# Side-chain substitutions in a minibinder against anaerobic ribonucleoside-triphosphate reductase-activating protein

Target sequence: MNYASIRKMDISNGEGLGIALFVQGCPIHCKGCFNSSTWDPKGGKPFKSGDMLDLLFFADEPGIKRFSILGGEPLAEYNVEKIAEIIKCFRRHYGNEIKIWLYTGYTYENIMKKRLFSRDKEINKLRRSVIKNVDILVDGQYMEQLKDMNLKYRGSSNQRIIDVKKSTPRKVIKYIN

Starting binder: LTKEQKEVLEKLRQAYRSPINTPEALREVNELISKFIDLLFMEARKLKKKNPKLSYEELRKQSKEILEKELKKIEEENQ

Computed backbone of the complex, before any changes:
Amino acid sequence: MNYASIRKMDISNGEGLGIALFVQGCPIHCKGCFNSSTWDPKGGKPFKSGDMLDLLFFADEPGIKRFSILGGEPLAEYNVEKIAEIIKCFRRHYGNEIKIWLYTGYTYENIMKKRLFSRDKEINKLRRSVIKNVDILVDGQYMEQLKDMNLKYRGSSNQRIIDVKKSTPRKVIKYIN
Amino acid sequence: LTKEQKEVLEKLRQAYRSPINTPEALREVNELISKFIDLLFMEARKLKKKNPKLSYEELRKQSKEILEKELKKIEEENQ
């Protein structure tokens, strides 16, 4: 997995003061994407063990309450395994003290609903495990025709801010309407 | 360091002495690296608690030095 940047004092990508990991690589390529520089999975730099240590240290500063994962597509097939490892590591050290926000162009229902005969069965199993281990999922593709400058933490009205712990595949509960 | 933590360091050192040429061997090495990162962070938090004025760079450097010294001590005991 490659990443574009790590932001130590992020106020833009979720509630409160947080840290943000911007991953590299996105297969979706939404028109008008705000992060098109992160589309190339070979861009940025390799995520190494030292970067994991950096994330843990940056989150240990007083007042840090959130870890946001965005950039390219965190659930892309070339990212999702490392993202699962990163989230698991954060949960070992911080439990629920730090809220994890995951941004994806995929939809909650499309990933969380099990399908018997899917080409993506193994990858979607891993994606489901990642989603189950975050607090907030910001899902949906950016759609320029649905752009709304008044929306928090998203660019278009089709995108949702989902409370993962309160949601099921049959009933999505939004954290912010 | 605890006995279990010292065993993680020893296993990681031994894992790098062998060829990593199977998916299973690679997964084992990656798991040991993850445990090593946990140890580094735990040591650095201890240092921060004792010396709150240490910078992130100093904490990272000193925690690594502590674990390297422990690994060297383990190597000397095994000779």

All structures here were modeled, so every effect on binding is a prediction rather than a measurement.

## Around target L53 and F57

The first variant, L to Y at position 59 in the binder's third helix, was predicted to improve binding greatly and became the current lead. Leucine had packed against target F57, whereas tyrosine only grazed it. Nearby, binder Y56 left target D54 for D60 and E61, and binder R60 added packing against D54. The gain may have come from this rearrangement, since the tyrosine's own contact did not explain it.

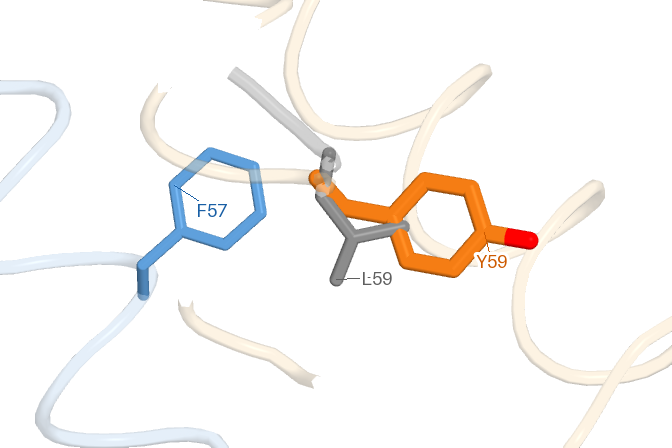
L to Y at position 59 beside target F57, with the old side chain gray, the new one orange and target residues blue. The close-ups each come from a single predicted structure, whose polar contacts are dashed; only those that persist from model to model count as bonds in the text.

Changing R to M at position 60, also in helix 3, gave a variant inferior to the current lead by the score. Arginine had lain against target F57 and F58 while forming a salt bridge with D54. Methionine kept the aromatic contacts but could not pair with the acid, which probably accounted for the decline.

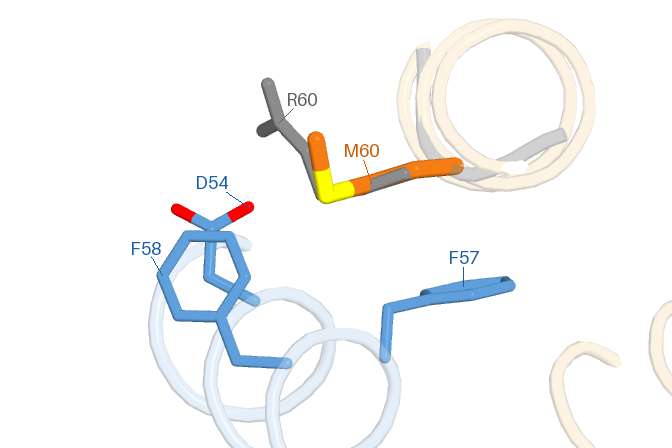
R to M at position 60, with target D54, F57 and F58.

With I to S at position 37, in helix 2, the design was expected to be a weaker binder. Isoleucine had covered target S49, M52 and L53; the small, polar serine reached only L53, presumably leaving the patch underfilled. Binder S34 also lost its hydrogen bond to target R92.

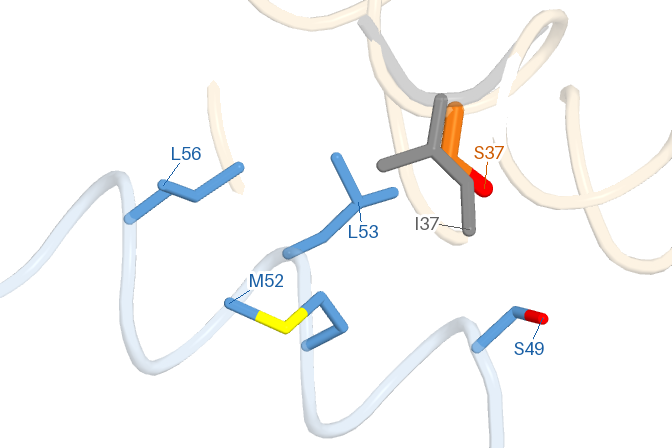
I to S at position 37, with target S49, M52, L53 and L56.

Together, R to L at position 60 and L to A at position 67 were predicted to impair binding. Leucine at 60 packed against target L53, F57 and F58 but gave up the D54 salt bridge. Farther along helix 3, alanine kept only a glancing contact with L53, where leucine had covered both S49 and L53. Either loss could have contributed.

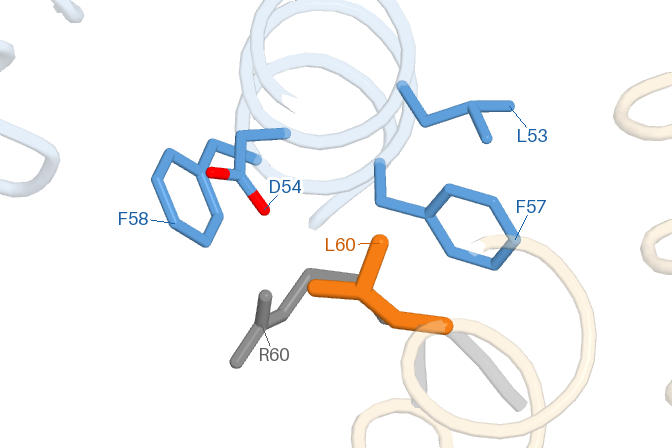
R to L at position 60, with target L53, D54, F57 and F58.

## Helix 2 and its neighbors

A variant combining D to T at position 38 with F to W at position 41 was far inferior by the score. Tryptophan retained phenylalanine's contacts with target L56, F57, D60, H93 and Y94, adding a hydrogen bond to the L56 backbone. Threonine still touched target H93 but lost aspartate's hydrogen bond to it and the salt bridge with R92. Lost polar pairing and a bulkier ring were both plausible causes.

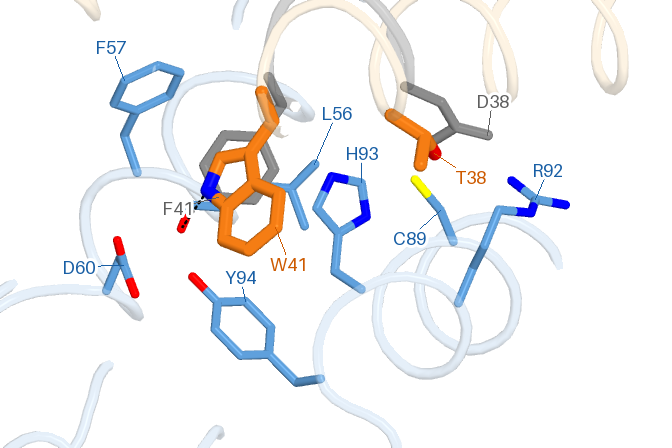
F to W at position 41 and D to T at position 38, with target residues including L56, R92, H93 and Y94.

Substituting F to S at position 41 and K to Q at position 48 produced what was expected to be a much weaker binder. Of the phenyl ring's broad contact surface, serine retained only target L56, and the salt bridge from binder D38 to target R92 also disappeared. Neither residue at 48 made a lasting target contact, so the missing ring was the likelier cause, though it was not tested alone.

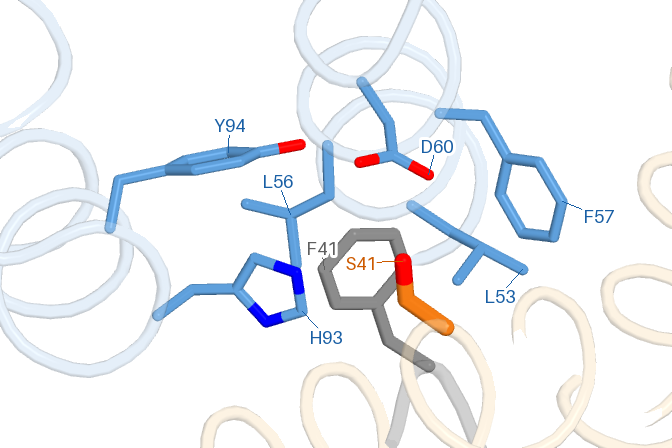
F to S at position 41, with target residues including L56, F57, H93 and Y94.

L to V at position 67 left predicted binding essentially unchanged, and the current lead stayed. Valine reached target S49 and L53 just as leucine had, suggesting that this site tolerated a slightly shorter hydrophobic side chain.

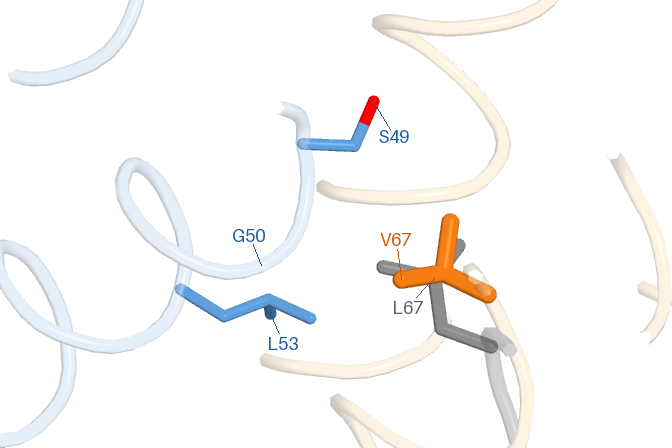
L to V at position 67, with target S49, G50 and L53.

The charge reversal R to E at position 45 was predicted to impair binding severely. Arginine had packed against target D60 and formed a salt bridge with it. The variant could not be placed reliably on the target, so its contacts were unknown, but repulsion between two acids was a reasonable inference.

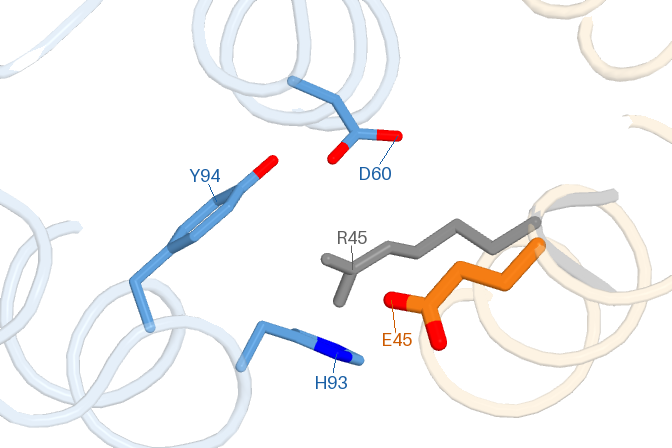
R to E at position 45, laid onto the earlier design's pose, with target D60, H93 and Y94.

By the score, I to F at position 33 was markedly inferior. Both side chains merely brushed target S49, although binder I37, one turn along, lost its contact with target M52. The ring may have disturbed neighboring packing, but the contacts did not account for so large a drop.

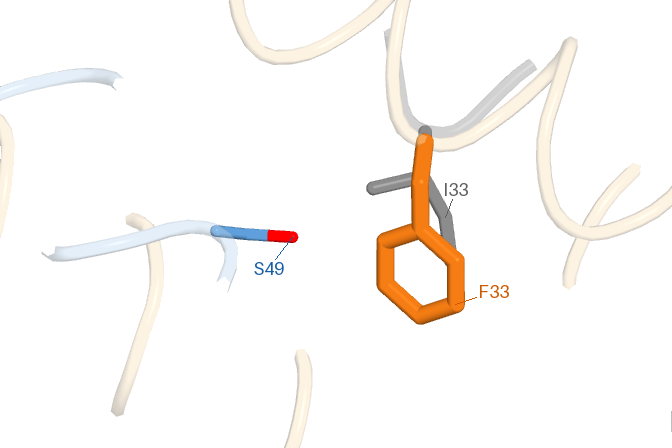
I to F at position 33, with target S49.

## Along target S49 to P62

Pairing A to M at position 44 with R to N at position 60 yielded an expected weaker binder. Methionine extended alanine's contact with target F57 to include L53. Asparagine, however, only skimmed L53, giving up the D54 salt bridge and the packing against F57 and F58. This resembled the earlier losses at 60, though the methionine's own effect could not be separated.

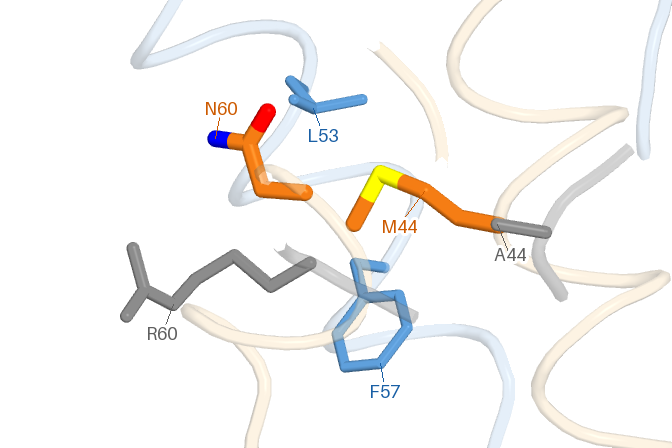
R to N at position 60 and A to M at position 44, with target L53 and F57 and the old binder laid onto the new pose.

Predicted binding was strongly impaired by L to G at position 40 together with L to F at position 67. Both leucines had packed against target L53. Glycine made no persistent contact, phenylalanine touched only S49, and binder K64 left L53 too. Uncovering that hydrophobic residue probably hurt, and glycine may also have destabilized helix 2.

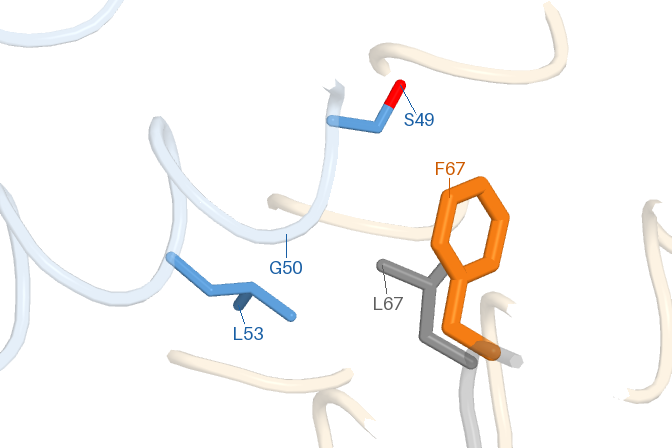
L to F at position 67, with target S49, G50 and L53.

Y to K at position 56, in helix 3, was about level with the current lead by the score and was not kept. Tyrosine had rested against target D60, E61 and P62; lysine instead formed a hydrogen bond to the D60 backbone. The ring was apparently dispensable at this acidic edge.

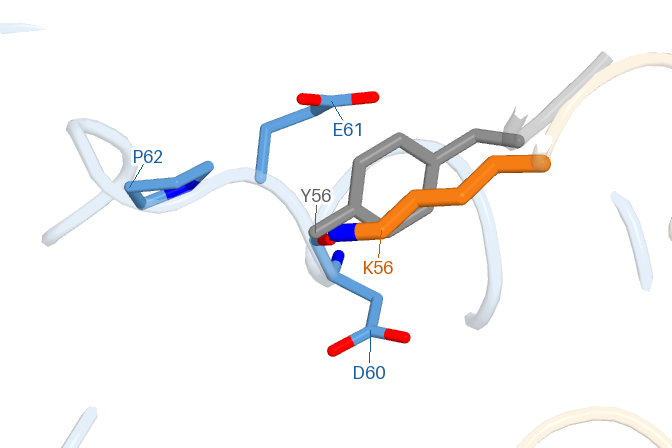
Y to K at position 56, with target D60, E61 and P62.

S to A at position 63 likewise made no appreciable difference to predicted binding and was set aside. Both small side chains packed against target F57, so the hydroxyl seemed to contribute little.

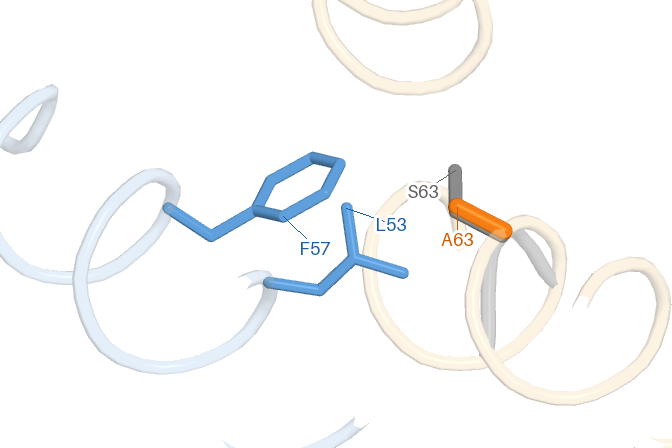
S to A at position 63, with target L53 and F57.

The variant carrying D to Q at position 38 and R to I at position 60 was expected to be a far weaker binder. Glutamine touched target R92 without forming a salt bridge and lost the hydrogen bond to H93. Isoleucine kept target F57 but neither D54 nor F58. Two charge pairs vanished at once, and their shares could not be assigned.

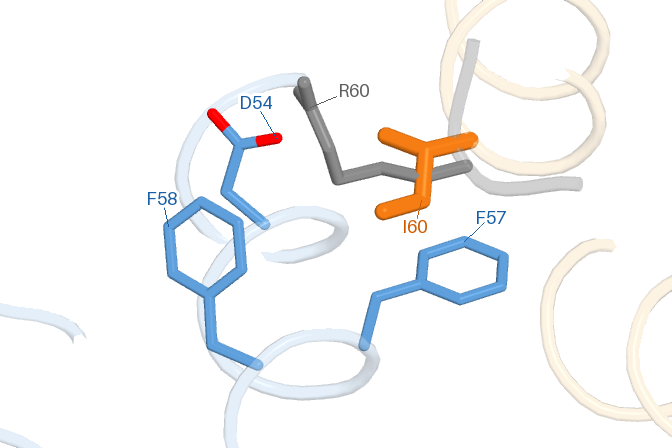
R to I at position 60, with target D54, F57 and F58.

Y to S at position 56 was predicted to improve binding, and this variant became the current lead. Serine replaced the tyrosine's packing against target D60, E61 and P62 with a hydrogen bond to E61. Since lysine had brought no gain, simply removing the ring seemed insufficient; a short hydroxyl donor may have suited the glutamate particularly well.

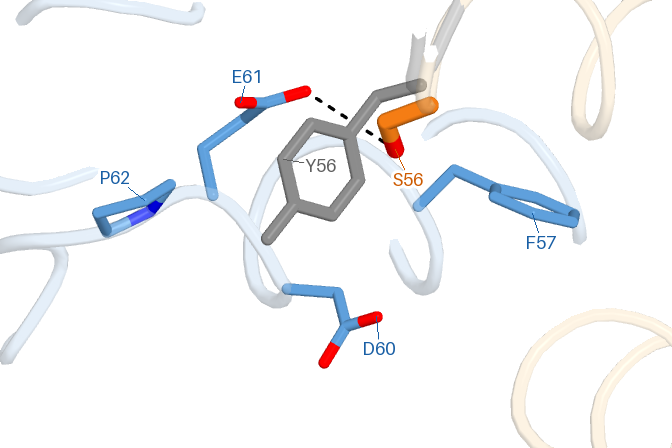
Y to S at position 56, with target F57, D60, E61 and P62.

I to M at position 37 proved far inferior by the score. Methionine kept target S49 and M52 but missed L53, the one contact serine had preserved. Both results suggested that isoleucine's branched shape, spanning all three residues, mattered beyond hydrophobicity alone.

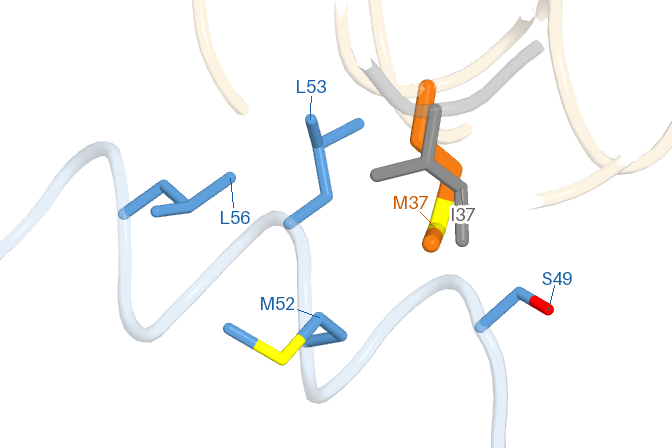
I to M at position 37, with target S49, M52, L53 and L56.

Combining Y to L at position 59 with L to N at position 67 gave an expected stronger binder, which became the current lead. The restored leucine packed against target F57 again, where tyrosine had made little contact. Asparagine kept the contact with target L53 and turned packing against S49 into a hydrogen bond. The gain came despite a lost salt bridge between binder K48 and target D60, and neither substitution could be credited alone.

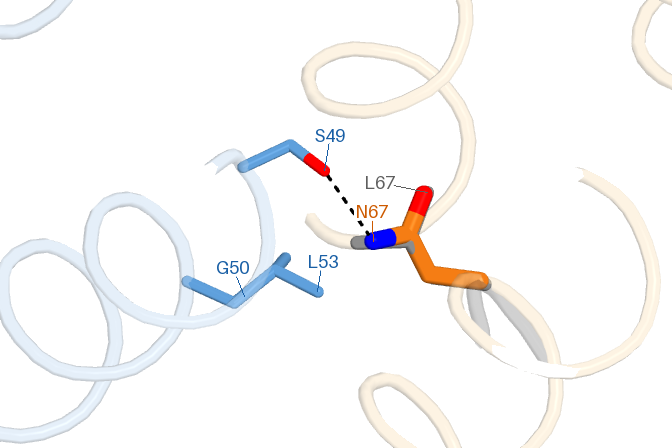
L to N at position 67, with target S49, G50 and L53.

## The whole interface

That variant was the best overall, with a confidently modeled interface and much stronger predicted binding than the start. It differed from the starting binder only by Y to S at position 56 and L to N at position 67. The early tyrosine at 59 had been reversed, so its benefit may have depended on the surrounding residues.

Final binder: LTKEQKEVLEKLRQAYRSPINTPEALREVNELISKFIDLLFMEARKLKKKNPKLSSEELRKQSKEINEKELKKIEEENQ

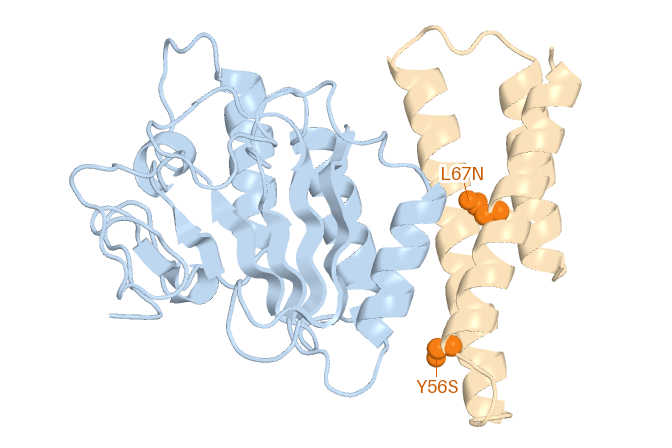
The final complex, with the target pale blue, the binder pale orange and side chains that differ from the start as orange spheres.

The predictions favored a hydrophobic center on the binder: branched I37 across target S49, M52 and L53, L40 against L53, and the F41 ring among L56, F57, H93 and Y94. Binder A44, L59 and a small residue at 63 helped cover target F57. Around this center they favored complementary charges, with binder D38 meeting target R92 and H93, R45 meeting D60, and R60 meeting D54 while lying against F57 and F58. The evidence for binder positions 38, 40 and 41 came only from paired substitutions.

At the margins, the predictions favored small polar side chains: serine at 56 and, alongside L59, asparagine at 67 near target S49. They argued against an acid at 45, a phenyl ring at 33, serine or methionine at 37, and giving up either the salt bridges or the packing over target L53.